Nanobody variants against a DUF3060 domain-containing protein

The target is a DUF3060 domain-containing protein from Mycobacteriaceae.

Target sequence: MAGCGQHNNGTVPSSGTSSPTPSTSSTGAQFDIGNTINYVSTGTTTTLDCGDGKSLNVGGFNNTLTVRGTCGTVSIGGGDNKITVDKIDTNINVVGSHNAITYKDGEPKVENLGTGNTINKAG

Starting nanobody sequence: QLQLVESGGGLVQAGGSLRLSCTASGSAVLLGWFRQGPGKEREFVAVIIVSDGSTYYVDSVKGRFTISRDNAKNTLYLQMNSLKSEDTAVYYCAALTFTGQRVYTYWGKGTRVTVSS

Predicted complex (target, then binder):
């Protein structure tokens, strides 16, 4: 696969589900660990909030996400996700296919390691 | 490191069935199958979410393909029924992990499926 990169930072963390009470929890797809939001789902539309510097990991397919606040690092895996982010401070990393990411502010380092992904600063 | 090894590919007549297997060690948040047909980009086929078993399929395989996982054997499966010539491709097992604040994707080497008319 051209364009697919691989970075190993040791043993993968165990998956976990905390029990936050989101107001529209039709998917139950978000779990936060420390200063990192993890969102894993398929076919969902939702709003996430990095607040003041949280990092965001997205996994899955066919999600439409609106992300408020300032994210430190945004990492996207999977496919056909459409993600709009207010601000990204540090990095955006995209692996997978046909993901469309738009951020409104920030000067993150951009890594695009898949195929058919678009990563654009708006406005 | 996460290692992925596929098996089960082969030559099959249209309308037939195959089951692909992939041994996947380590922790992943998503496991899935992708395929690359002759002269095409690698495309998504099916995914399973490890934490709750939810599945998602590309429309062209819905109703024909079933992704599943046997946790005891660390094995991901793709049951492929009602195969068509357009399903001819190299099929790749893939795993997506979260480590710290990054997403990593691991790929197997692929197993070839050829569907003859």

The structures and binding effects described here, however plausible, are computed predictions and not measurements.

Trial 1. Applied to the starting binder, Y104V is predicted to be highly beneficial for binding the target. Neither the tyrosine nor the valine keeps a lasting contact with the target, so the contacts do not explain the gain. The smaller, branched side chain may help the binder's third hypervariable loop (CDR3) settle into a suitable shape. The variant becomes the incumbent, the design on which further mutations are made.

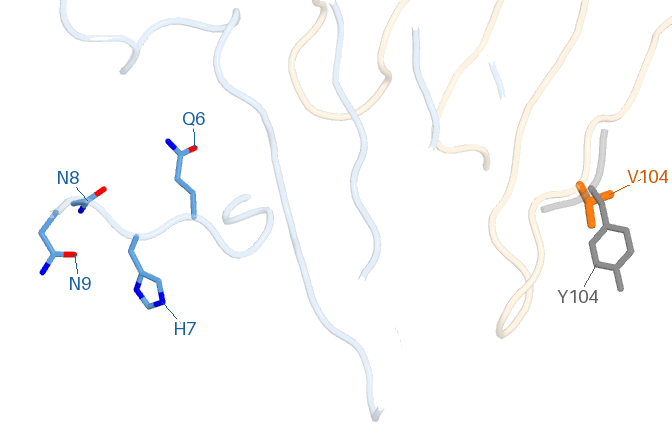
Y104V is shown with target residues Gln6, His7, Asn8 and Asn9, the old side chain in gray, the new one in orange and the target's residues in blue. Dashes in these pictures mark polar contacts in a single prediction; the description keeps to bonds found in a majority of the models.

Trial 2. If L96E and T97R are introduced, the predicted verdict for binding is improvement. Binder Leu96 lies against target Gly59 and Gly77, whereas Glu96 hydrogen-bonds to the backbone of target Gly60 and Gly78. Glycine-rich loops leave their backbone accessible, which plausibly suits a carboxylate. Position 97 has no persistent target contact as either residue, but its share in the result cannot be separated. Both mutations are carried forward.

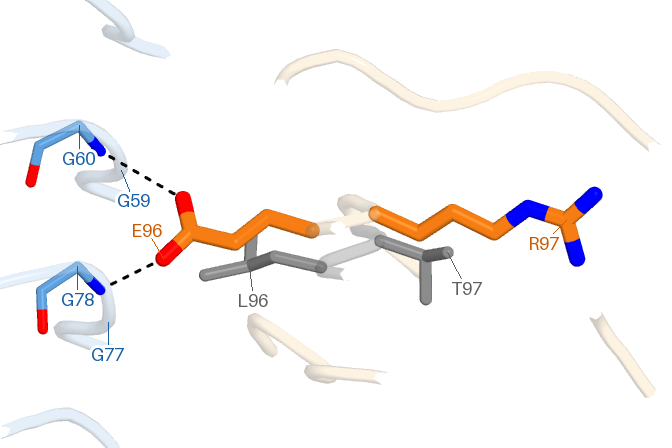
L96E and T97R are shown with target Gly59, Gly60, Gly77 and Gly78.

Trial 3. With G100L and R102T, predicted binding moves sharply downward. Thr102 keeps the backbone hydrogen bond to target Asn57 but lacks the arginine's contact with target Asn93 and its salt bridge to Glu111. Binder position 100 shifts its backbone hydrogen bond from target Asn57 to Thr36, and neighboring bonds rearrange. Either the lost reach and charge of arginine or the lost flexibility of glycine could be responsible. The incumbent stays.

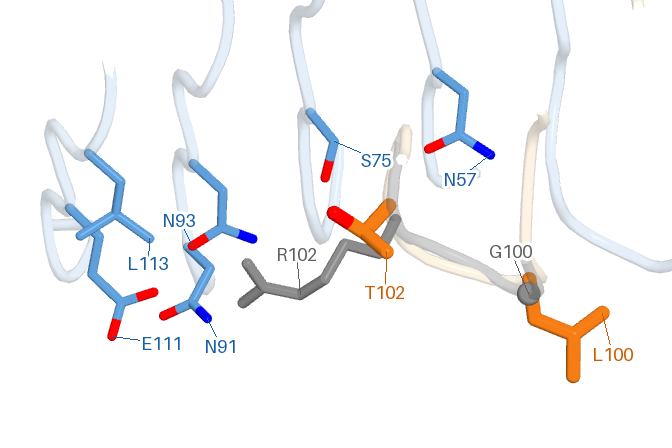
G100L and R102T are shown with target residues including Asn57, Asn93 and Glu111.

Trial 4. Carrying E96D, the binder is expected to bind the target far less readily. Glu96 reaches the backbone of target Gly60 and Gly78, but the aspartate variant cannot be placed reliably on the target, so its contacts are unknown. Since the charge is unchanged and the side chain is one methylene shorter, reach is the likely problem. Glu96 is retained.

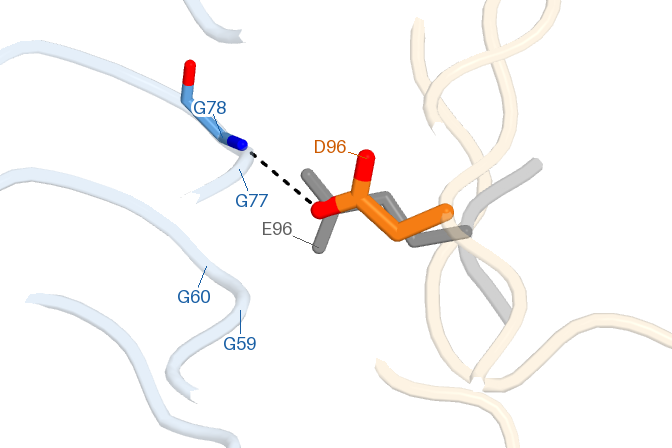
E96D is shown with target Gly59, Gly60, Gly77 and Gly78.

Trial 5. For F98Y with G100E, modelled binding to the target is much lower. Binder Phe98 spreads across target Phe31, Asn38, Tyr39, Val40, Asn57, Val58 and Gly59, of which tyrosine keeps only Val40, Asn57 and Gly59. Glu100, like Leu100 before it, moves its backbone hydrogen bond from target Asn57 to Thr36. The added hydroxyl may fit poorly, or replacing glycine may reshape the loop. Neither mutation is kept.

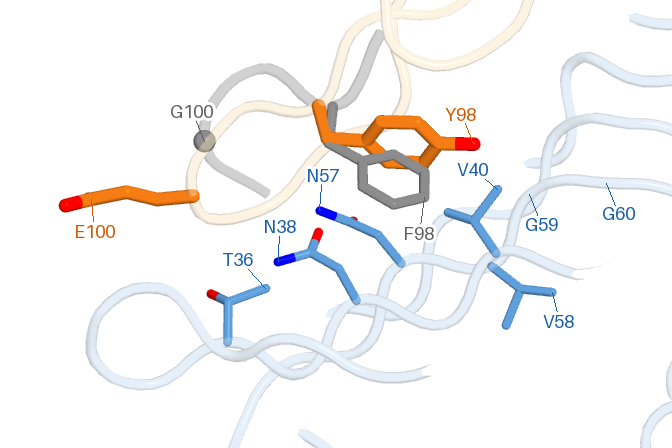
F98Y and G100E are shown with target residues including Thr36, Asn38, Val40 and Asn57.

Trial 6. Engineered into the incumbent, T55Y roughly preserves predicted binding to the target. Threonine and tyrosine alike only graze target Thr42. The position appears to lie at the rim of the interface, where a larger ring finds little to cover. The incumbent keeps Thr55.

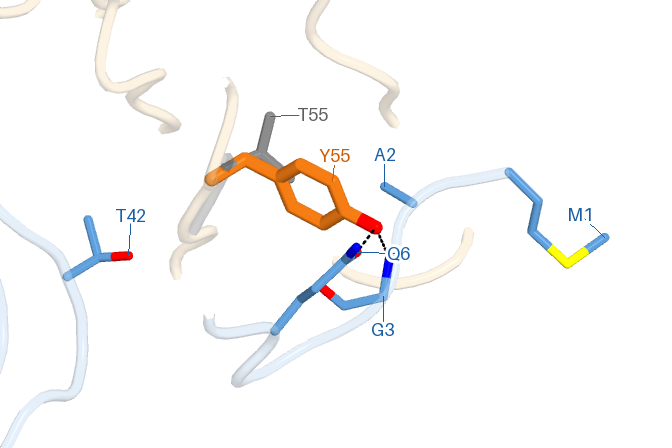
T55Y is shown with target Met1, Ala2, Gly3, Gln6 and Thr42.

Trial 7. Applied together, Y56E and R102H are predicted to be strongly detrimental to binding. Binder Tyr56 rests on target Thr42, Phe61 and Asn62 and hydrogen-bonds to the last, while glutamate reaches only Thr42. His102 retains the backbone bond to target Asn57 but gives up Asn93 and the salt bridge to Glu111. A carboxylate is probably a poor substitute for a ring beside Phe61, though either mutation could account for the decline. The incumbent is unchanged.

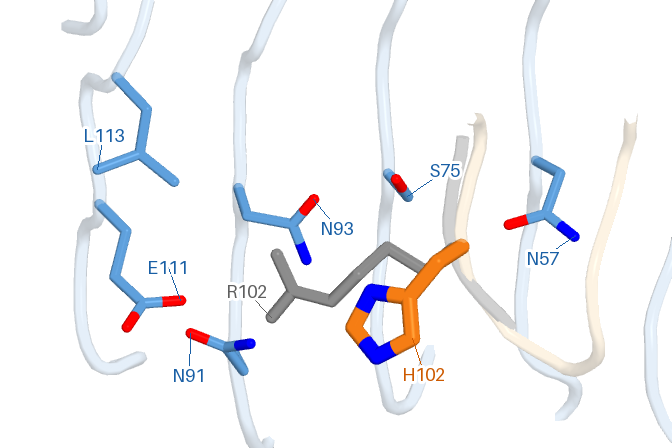
R102H is shown with target residues including Asn57, Asn93 and Glu111.

Trial 8. If I49L and V103I are introduced, the computed verdict for binding is severe impairment. Leu49 still meets target Val40 and Ser41 but no longer Thr42. Ile103 gains target Val58 at the expense of packing against Ser75 and Val95. Binder Phe98 also draws away from target Tyr39, Val58 and Gly59, which suggests that small changes in aliphatic shape can disturb the fit of other residues. The pair is set aside.

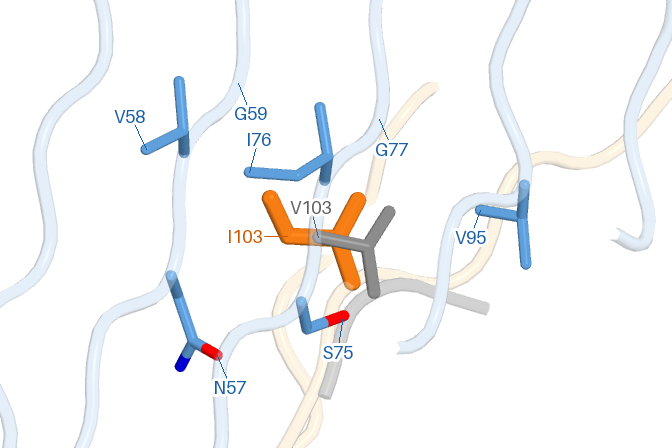
V103I is shown with target residues including Asn57, Val58, Ser75, Gly77 and Val95.

Trial 9. With L30S, the direction of predicted binding is upward. Binder Leu30 sits against target Val40 and Gly60, while serine merely brushes Val40. Reduced contact does not itself explain the gain; a small polar residue may relieve crowding or be better solvated at this spot. Ser30 joins the incumbent.

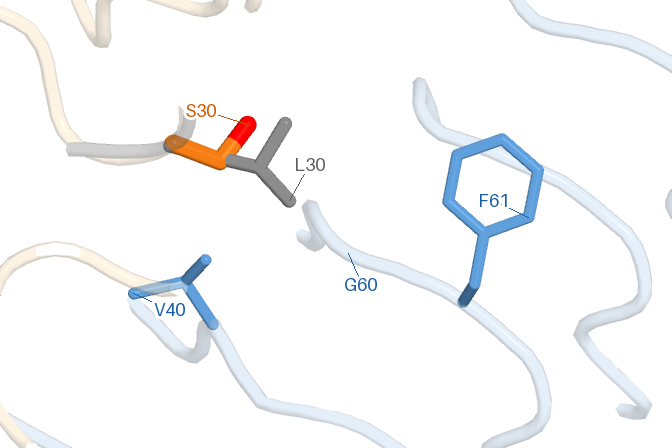
L30S is shown with target Val40, Gly60 and Phe61.

Trial 10. Bearing F98H and T105S, the binder is predicted to bind the target less readily. His98 forms a hydrogen bond to target Asn38 and stays against Asn57 and Val58, but lets go of Phe31, Tyr39, Val40 and Gly59. Binder position 105 loses only a glancing contact with target Val95. The contacts change most at position 98, although this trial alone cannot apportion the effect. The incumbent stands.

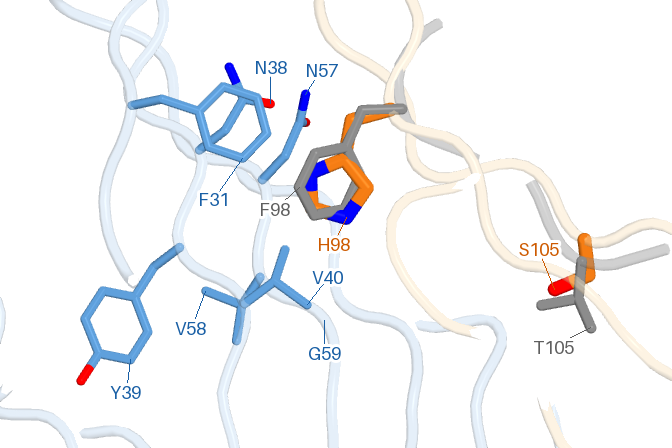
F98H and T105S are shown with target residues including Phe31, Asn38, Val40 and Asn57.

Trial 11. For S51G, computed binding to the target is essentially steady. Binder Ser51 skims target Gly28, and glycine makes no lasting contact. Elsewhere, binder Val103 picks up target Ile76 without evident benefit. The serine side chain seems to contribute little, and the mutation is not carried forward.

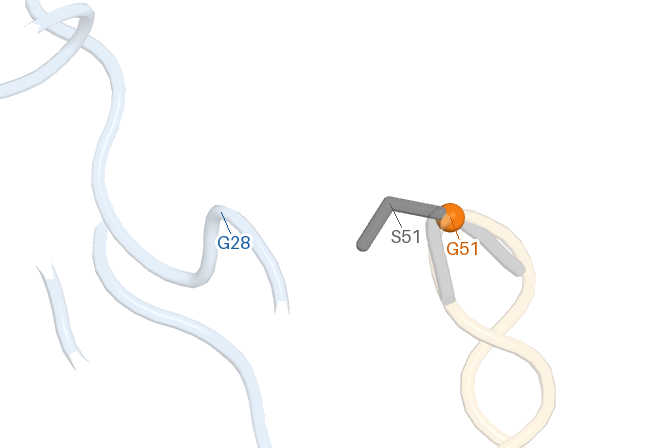
S51G is shown with target Gly28.

Trial 12. Engineered into the incumbent, Y56F and F98R are expected to loosen binding greatly. The variant has no dependable modelled placement, so it is unclear what becomes of the contacts of binder Tyr56 around target Phe61, or of binder Phe98 on the target's strands. Putting a charge on the partly nonpolar surface around target Phe31 and Val40 is a plausible cause, but removal of the tyrosine hydroxyl is not tested separately. Both original residues stay.

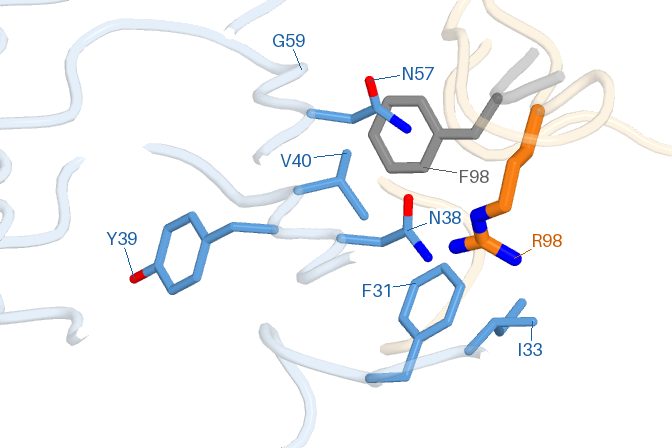
F98R, with the variant laid onto the earlier design's pose, is shown with target residues including Phe31, Ile33, Asn38 and Val40.

Trial 13. Applied to this binder, R102W is predicted to be detrimental to binding the target. In the present incumbent, the only steady contact of Arg102 is its backbone hydrogen bond to target Asn57. Tryptophan keeps that bond and adds packing against target Thr73 and Asn93, so the contacts do not account for the decline. A flexible, positive side chain may be preferable near target Glu111 even without a persistent salt bridge. Arg102 is retained.

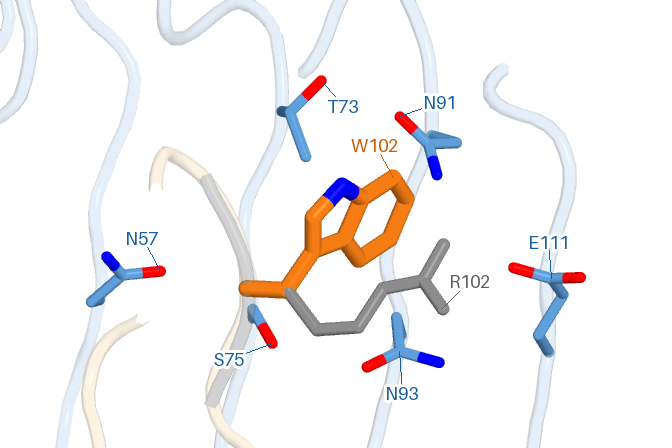
R102W is shown with target residues including Asn57, Thr73, Asn93 and Glu111.

Trial 14. If T99A and V103I are introduced, the predicted verdict for binding is impairment. Position 99 holds no steady target contact before or after. Ile103 keeps the valine's packing partners and adds target Ile76, but the backbone hydrogen bond to target Ser75 passes to binder Gln101. Binder Arg102 loses its backbone bond to target Asn57, while binder Tyr56 gains a hydrogen bond to target Asp80. Extra bulk at 103 may displace the loop, though an effect of Ala99 remains possible. Neither mutation is adopted.

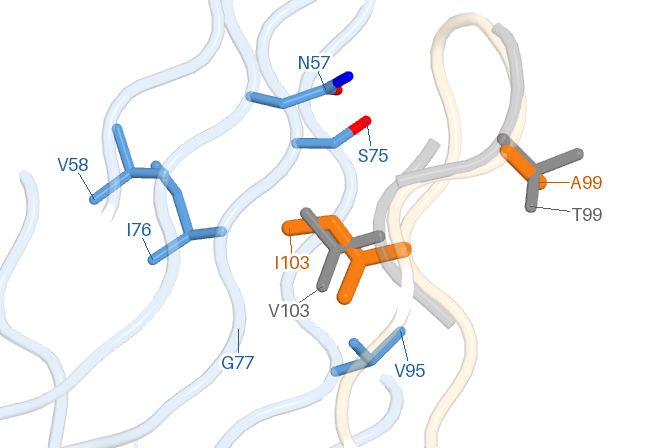
T99A and V103I are shown with target residues including Asn57, Ser75, Ile76 and Val95.

Trial 15. With F98H alone, the direction of modelled binding is downward. As in trial 10, histidine gains a hydrogen bond to target Asn38 and loses Phe31, Tyr39, Val40 and Gly59. This mutation is therefore enough to lower predicted binding without T105S. The new polar bond apparently does not repay the broad coverage of the larger, nonpolar ring. The incumbent keeps Phe98.

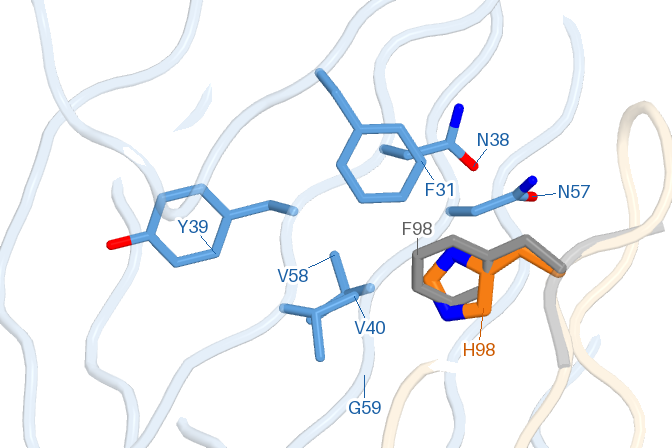
F98H is shown with target Phe31, Asn38, Tyr39, Val40, Asn57, Val58 and Gly59.

Trial 16. Carrying I49N, the binder is expected to bind the target far less readily. Asparagine remains against target Val40 and Ser41 but loses Thr42, and the hydrogen bond from binder Ser54 to Thr42 disappears as well. An amide is probably costly to bury beside a valine. Leucine also loses Thr42 in trial 8, so the shape of isoleucine may matter along with its nonpolar character. Ile49 stays.

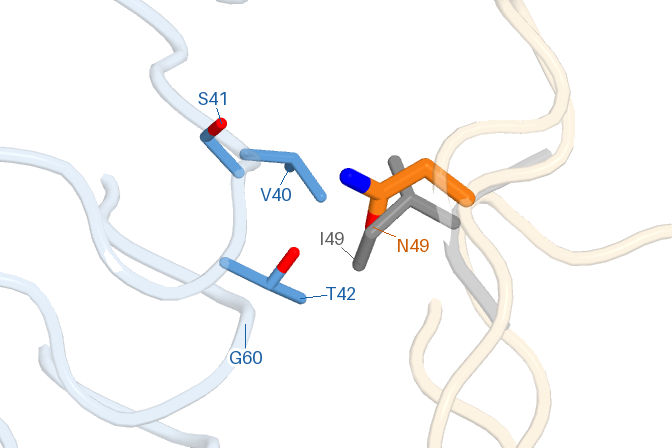
I49N is shown with target Val40, Ser41, Thr42 and Gly60.

The highest-ranked design of the series is the variant from trial 9. It carries L30S, L96E, T97R and Y104V, and is predicted to bind far better than the starting nanobody, with a confidently modelled interface.

Final sequence: QLQLVESGGGLVQAGGSLRLSCTASGSAVSLGWFRQGPGKEREFVAVIIVSDGSTYYVDSVKGRFTISRDNAKNTLYLQMNSLKSEDTAVYYCAAERFTGQRVVTYWGKGTRVTVSS

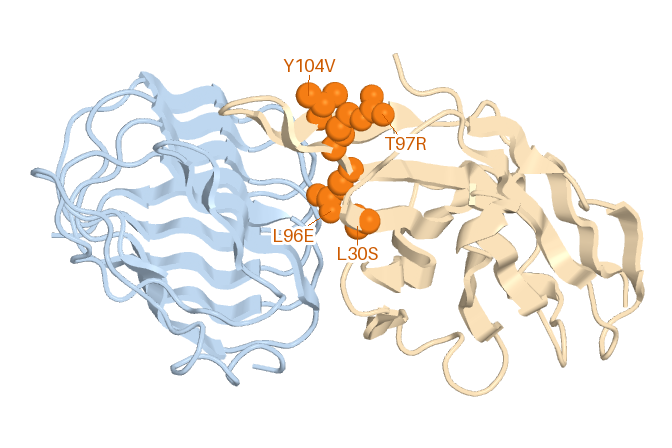
The whole final complex is shown with the target in pale blue, the binder in pale orange and the side chains that differ from the start as orange spheres.

The predictions favor a binder that lays CDR3 closely across the target's strands. At binder position 98 they favor phenylalanine, which covers target Phe31, Asn38 to Val40, and Asn57 to Gly59. At position 96 they favor glutamate, apparently because it is long enough to reach the backbone of target Gly60 and Gly78. Binder Gly100, Arg102 and Val103 make backbone hydrogen bonds with target Asn57 or Ser75, and Gln101 bonds to target Ser55. Every variant that replaces Gly100, Arg102 or Val103 fares worse, although only Arg102 is changed on its own.

Outside that loop, the predictions favor isoleucine at binder position 49, against target Val40 to Thr42, where binder Ser54 adds a hydrogen bond. Target Phe61 is met by binder Phe44, Val47 and Tyr56. Aromatic or nonpolar side chains seem suited there, but the first two are never varied and Tyr56 changes only alongside other mutations. Smaller residues are preferred at two positions with little or no contact, serine over leucine at 30 and valine over tyrosine at 104, while positions 51 and 55 tolerate the substitutions tried.

The predictions disfavor shortening the acid at 96, placing polar or charged groups at 49 or 98, and exchanging the arginine at 102 for a bulky ring. Less certainly, they disfavor added bulk at 100 and 103. An extra contact or hydrogen bond is no assurance of better predicted binding to this target, particularly when it costs broad packing or shifts the loop's backbone bonds.